Client: My target is the PhnO protein from the TACK group.

Target sequence: MDYRIEERGDEILEAVIDLDSEISWEVMDEKHRSSMDYDEYLRRHRELFLSIYNSPGRQRFIAAYDVSGALIGVAWIKEEIDTVNYESYAYLYDLEVKREHRRSGIGRALLKRAIEYCRRNGYRRMGLRVELSNTAALRLYLSSGFRPSALLMELELDERASS

Starting binder: SDLSIRFFYDPSSGRARLEIYFRSSSSGVTLEEAYELLKSALRNLEDSDSGSSSFRGEIVKRALRRAAETLKELIEELD

Predicted starting complex, target first:
Amino acid sequence: MDYRIEERGDEILEAVIDLDSEISWEVMDEKHRSSMDYDEYLRRHRELFLSIYNSPGRQRFIAAYDVSGALIGVAWIKEEIDTVNYESYAYLYDLEVKREHRRSGIGRALLKRAIEYCRRNGYRRMGLRVELSNTAALRLYLSSGFRPSALLMELELDERASS
Amino acid sequence: SDLSIRFFYDPSSGRARLEIYFRSSSSGVTLEEAYELLKSALRNLEDSDSGSSSFRGEIVKRALRRAAETLKELIEELD
């Protein structure tokens, strides 16, 4: 219950990268984690984060802080252009809460504030990507009014079929 | 509602990628609607491809079967 949510910009970028790196490492499957040096992971993760962050488009962080002022959750919204209908829309690139603060409603509160931000800025729709295996996030998004618009599928081909 | 598929194949990795879009435009579809669209697309491909097959066609049908099975399981889990 003791937290506050604020809109933030570039001034918290490093804190957001740190939080995202921590959570992404936490959720990485053990096989991939055991095959990667942690310092190499941090460098590669930062590079990938910044490749998106530095791309064109208006963006904002919705940040959750505990009473000590530590960043404990974030929603990252970035403007995108629909290449079919040329409409600007808001994309939720990140919605994350530190493990020890989960199940306290912070994720739902961040999403609510992200949706309010998008409405206030005139976006008519909001997009995101979520893994189908992340049923907790999927329940949150569906109950908040999000609906599937696409599936991205990958298939590794049989070695017999490829040879 | 309808769907469209974009197919990509990377011979260096041997990996195929499909982007399946649900043509309910910007509003999206429910999970149940997505499932029914995938099933319908699969049946149409199986019916129209009865006398021949292709590398792309077989991969697309495999992907549609897996996607439909995944959505059915997800619908039951979230129920």

Consultant: Every structure and effect discussed here comes from prediction, with no binding measurements behind it.

Client: Comment on whether L18K with S26Q favours or disfavours binding.

Consultant: The pair is predicted to disfavour it strongly, leaving no reliable placement for the binder. L18, in the binder's second strand, makes a backbone hydrogen bond with target M153, while loop residue S26 has no stable contact. A charge beside the hydrophobic M153 may be costly, but the two effects cannot be separated.

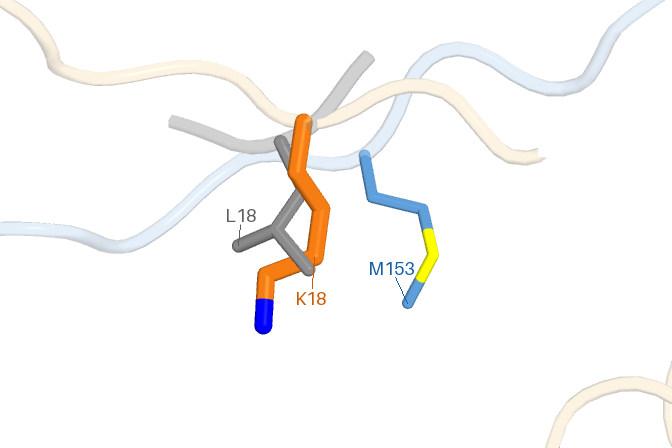
L18K beside target M153, with the old side chain gray, the new one orange and target residues blue. Only one of the repeated predictions is pictured each time, with dashes for its possible hydrogen bonds; some don't hold up in repeat predictions, and the text doesn't count them.

Client: Does L74V make this a weaker binder?

Consultant: No, a stronger one in the prediction, so this candidate becomes the parent. In the second helix, L74 rests against target L138, whereas valine only grazes L132 and L138. Elsewhere, binder A16, R66 and L71 gain contacts with target L157, M153 and L132, respectively. The shorter side chain may let its neighbours settle closer.

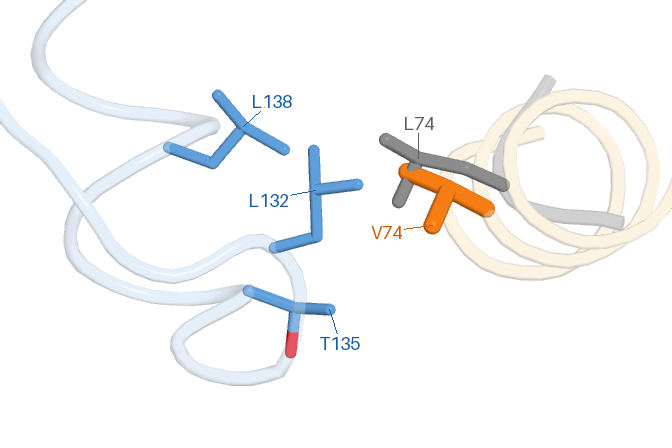
L74V with target L132, T135 and L138.

Client: Before I order F22L with L38A, do they hurt binding?

Consultant: Yes, predicted binding suffers badly. F22, in the second strand, lies against target S149, A150 and L151. Leucine keeps the backbone bond to S149 but trades L151 for P148. In the first helix, alanine gives up L38's faint contact with target L151. Less hydrophobic cover for L151 could explain the drop, although binder I20 now touches it.

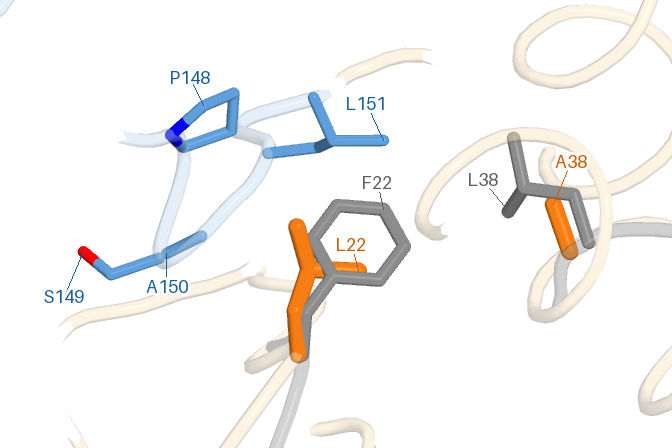
F22L and L38A with target P148, S149, A150 and L151.

Client: Does S26E on its own favour or disfavour binding?

Consultant: It is predicted to do neither, so the parent stays. Neither serine nor glutamate in this binder loop makes a lasting contact with the target, which probably explains why the charge is tolerated.

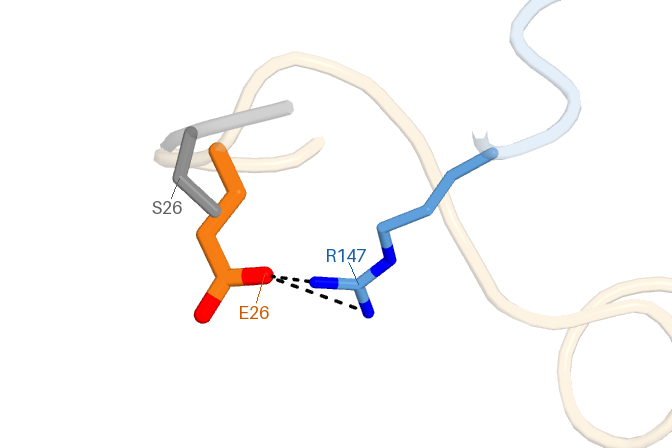
S26E with target R147.

Client: Do R17Q, L18I and A63W together weaken the binder?

Consultant: Yes, it is predicted to be much weaker. In the second strand, Q17 keeps arginine's contact with target E154, hydrogen-bonds to it and reaches L152, while I18 retains the backbone bond to target M153. In the second helix, A63 only brushes M153, whereas tryptophan leans on target L155. However, binder G14 and I59 both lose their hold on target L157. The bulky ring might push that end away, but no substitution can be singled out.

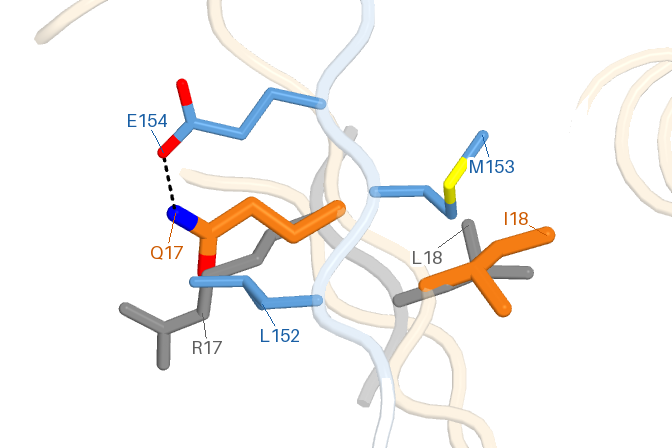
R17Q and L18I with target L152, M153 and E154.

Client: Would ordering F22Y cost me any binding?

Consultant: Yes, a great deal in the prediction. Tyrosine keeps the backbone bond to target S149 and the contacts with S149 and A150, but loses L151, as does binder L71. New contacts elsewhere do not compensate. Leucine at this position also loses L151, which suggests that phenylalanine's size and nonpolar ring suit this spot particularly well.

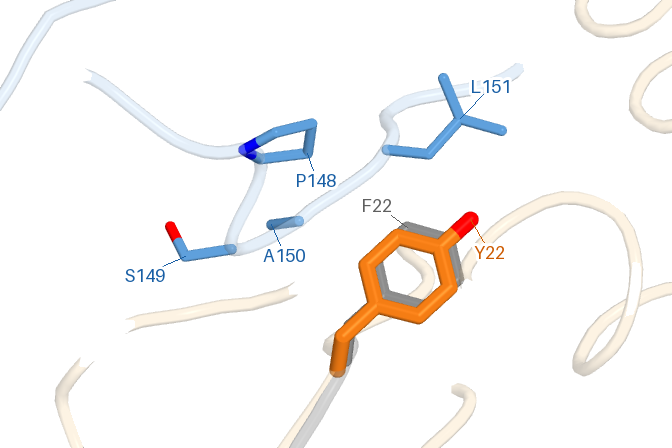
F22Y with target P148, S149, A150 and L151.

Client: Comment on the effect of I20Y with V29Y.

Consultant: They are predicted to disfavour binding heavily, and no credible complex emerges. In the parent, strand residue I20 and loop residue V29 make backbone hydrogen bonds with target L151 and P148, respectively. Large rings may crowd that arrangement or disturb the binder's fold, though either substitution could be responsible.

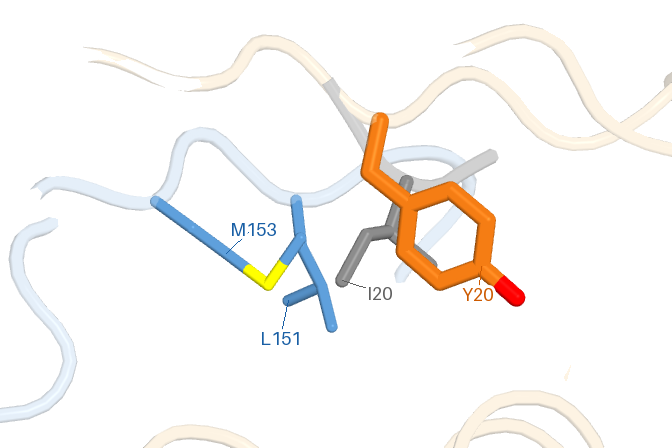
I20Y with target L151 and M153.

Client: Is a candidate with Y9P, A16E and F55Y a weaker binder?

Consultant: Yes, far weaker by prediction, with no dependable binding position. Y9 in the first strand, A16 in the second and F55 in the second helix all touch target L157 in the parent, and A16 also bonds to the backbone of L155. Proline disrupts strands, while glutamate and tyrosine add polarity around a leucine, so there are several plausible causes.

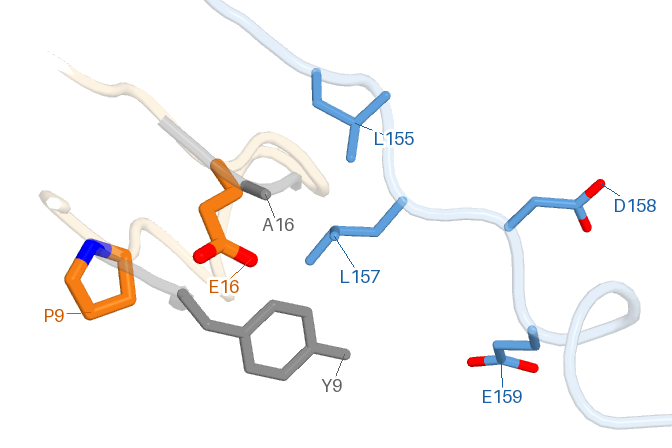
A16E and Y9P with target L155, L157, D158 and E159.

Client: Before L31F goes on the order sheet, does it hurt binding?

Consultant: No, it is predicted to be essentially neutral, and the parent is unchanged. L31, in the first helix, sits against target L142 and P148. Phenylalanine keeps both and also reaches L132 and L138. The site seems to have room for a ring, but the contacts do not explain why the extra reach brings no gain.

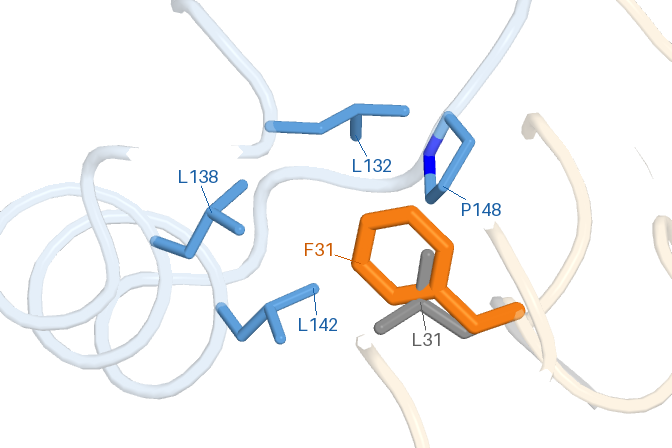
L31F with target L132, L138, L142 and P148.

Client: Do F22L, L31I and L38F favour or disfavour binding?

Consultant: They disfavour it sharply in the prediction, and the binder's placement becomes uncertain. In the parent, F22 covers target S149 through L151, L31 meets L142 and P148, and L38 skims L151. Replacing F22 is a likely contributor, given the earlier candidates, but the two first-helix substitutions may matter too.

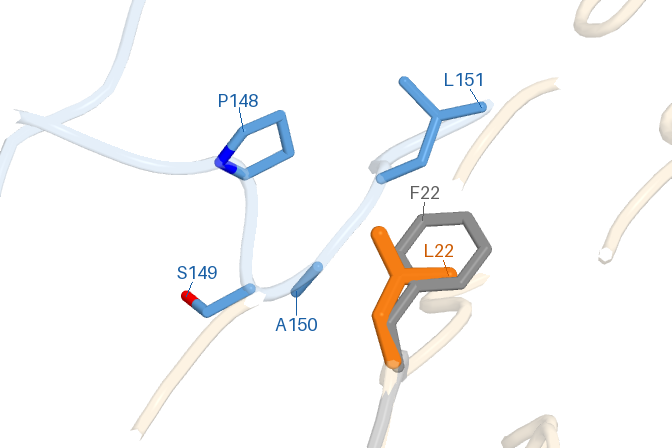
F22L with target P148, S149, A150 and L151.

Client: Do I59Y and E77S make it a weaker binder?

Consultant: Yes, the expected loss is large. Both lie in the second helix. Tyrosine contacts target L155 in place of isoleucine's partner, L157. Serine keeps E77's backbone hydrogen bond to target R139 but no longer touches T135. Giving up contacts at two separate sites may be the cost, though their shares are unknown.

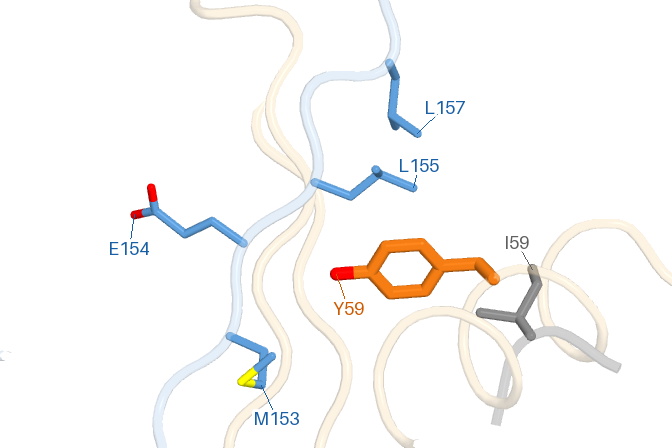
I59Y with target M153, E154, L155 and L157.

Client: If I order Y9W, R15K and R17Y together, does binding suffer?

Consultant: Yes, severely, according to the prediction. W9 still touches target L157. In the second strand, K15 keeps arginine's contact with target E156 and forms a salt bridge with E154, while Y17 keeps E154 and adds L152. Meanwhile, binder I59 shifts from target L157 to L155, and binder L71 leaves target L151. That disturbed hydrophobic packing may outweigh the additions.

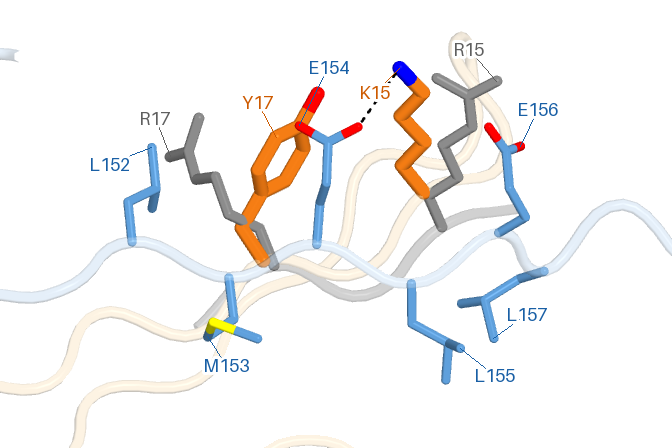
R15K and R17Y with target L152, M153, E154, L155, E156 and L157.

Client: Comment on what G14N with I59V does to binding.

Consultant: The pair is predicted to favour it, and this candidate is the new parent. In the second strand, asparagine preserves glycine's backbone bond to target L157, nestles against that residue and adds hydrogen bonds to its backbone and to D158. V59 keeps isoleucine's contact with L157, although binder A16 loses its own. The polar additions are a plausible cause, but valine may contribute.

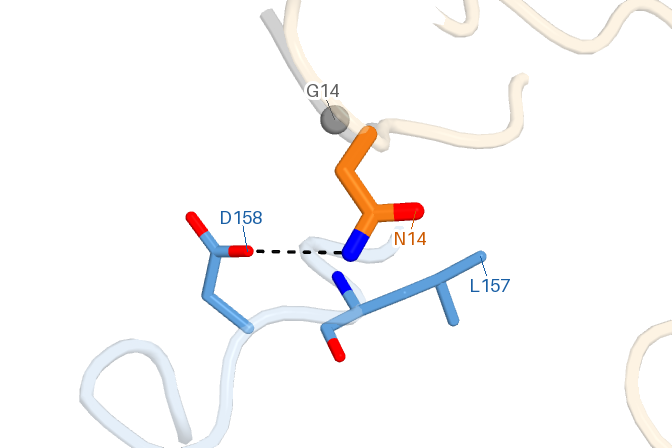
G14N with target L157 and D158.

Client: Do I20V, S26E and A63M weaken the binder?

Consultant: No, they are predicted to strengthen it, so all three pass into the parent. V20 keeps the backbone bond to target L151, and E26 stays out of contact, as when it was neutral alone. Where A63 only grazes target M153 and L155, methionine lies along M153, E154 and L155. Binder L18 gains contact with M153, while R66 loses it and R15 loses a salt bridge to target E156. Flexible methionine may fill space that tryptophan fits poorly, but neither is tested alone.

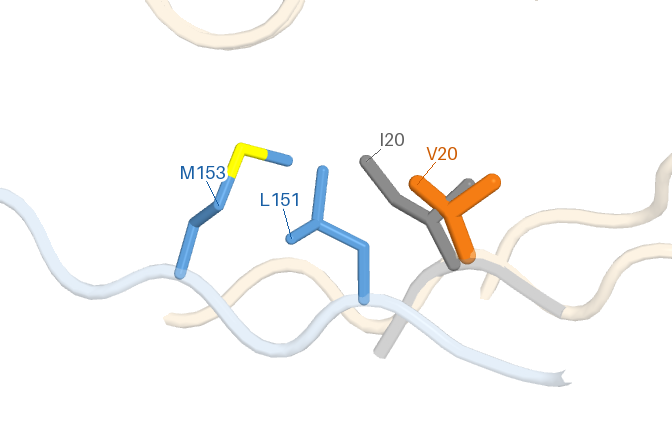
I20V with target L151 and M153.

Client: Before I add A67S and L78A to the order, do they hurt binding?

Consultant: Yes, predicted binding falls steeply. Both are in the second helix. S67 still touches target M153, but puts a hydroxyl beside a nonpolar side chain. L78 rests on target L138 and R139 and makes a backbone hydrogen bond to R139, all of which alanine loses. Binder E77 also lets go of target T135. The helix end seems to lose its anchor, though serine may share the blame.

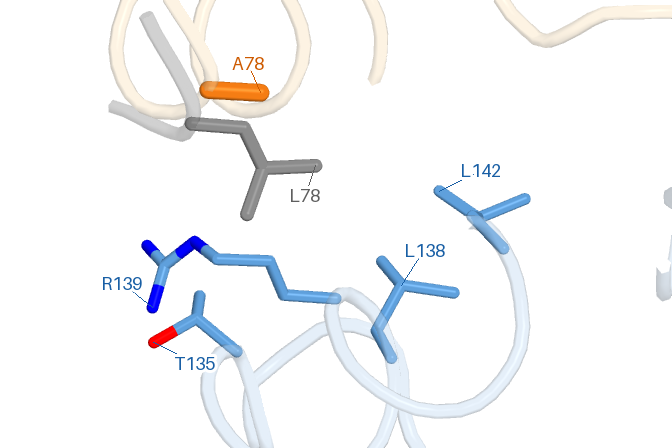
L78A with target T135, L138, R139 and L142.

Client: Which design comes out best overall?

Consultant: The one carrying G14N, I20V, S26E, I59V, A63M and L74V. It is predicted to bind far better than the start, with a confidently modelled interface.

Final sequence: SDLSIRFFYDPSSNRARLEVYFRSSESGVTLEEAYELLKSALRNLEDSDSGSSSFRGEVVKRMLRRAAETLKEVIEELD

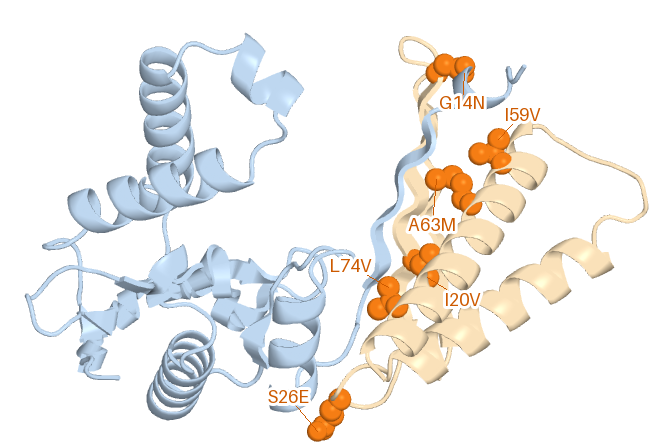
The final complex, with the target pale blue, the binder pale orange and side chains that differ from the start as orange spheres.

Client: What does this target want from a binder?

Consultant: The predictions favour a strand paired along target S149 to L157, through backbone bonds from binder positions 14, 16, 18, 20 and 22, with V29 bonding to target P148.

Around that strand, they favour well-fitted hydrophobic side chains: phenylalanine at binder position 22 for target L151, leucine or phenylalanine at 31 for L142 and P148, and Y9, F55 and a compact aliphatic residue at 59 around L157. The smaller valine is preferred at 74. Binder N14, V20, M63 and L78 belong to the best combination, though none is tested alone, and position 26 accepts serine or glutamate.

They argue against tyrosine at 22 and, less certainly because the substitutions come in groups, against leucine at 22, charges at 16 or 18, proline at 9, large rings at 20, 29, 59 or 63, and trimming 77 or 78. Extra contacts or salt bridges do not by themselves improve predicted binding, especially when packing around target L151 or L157 is disturbed.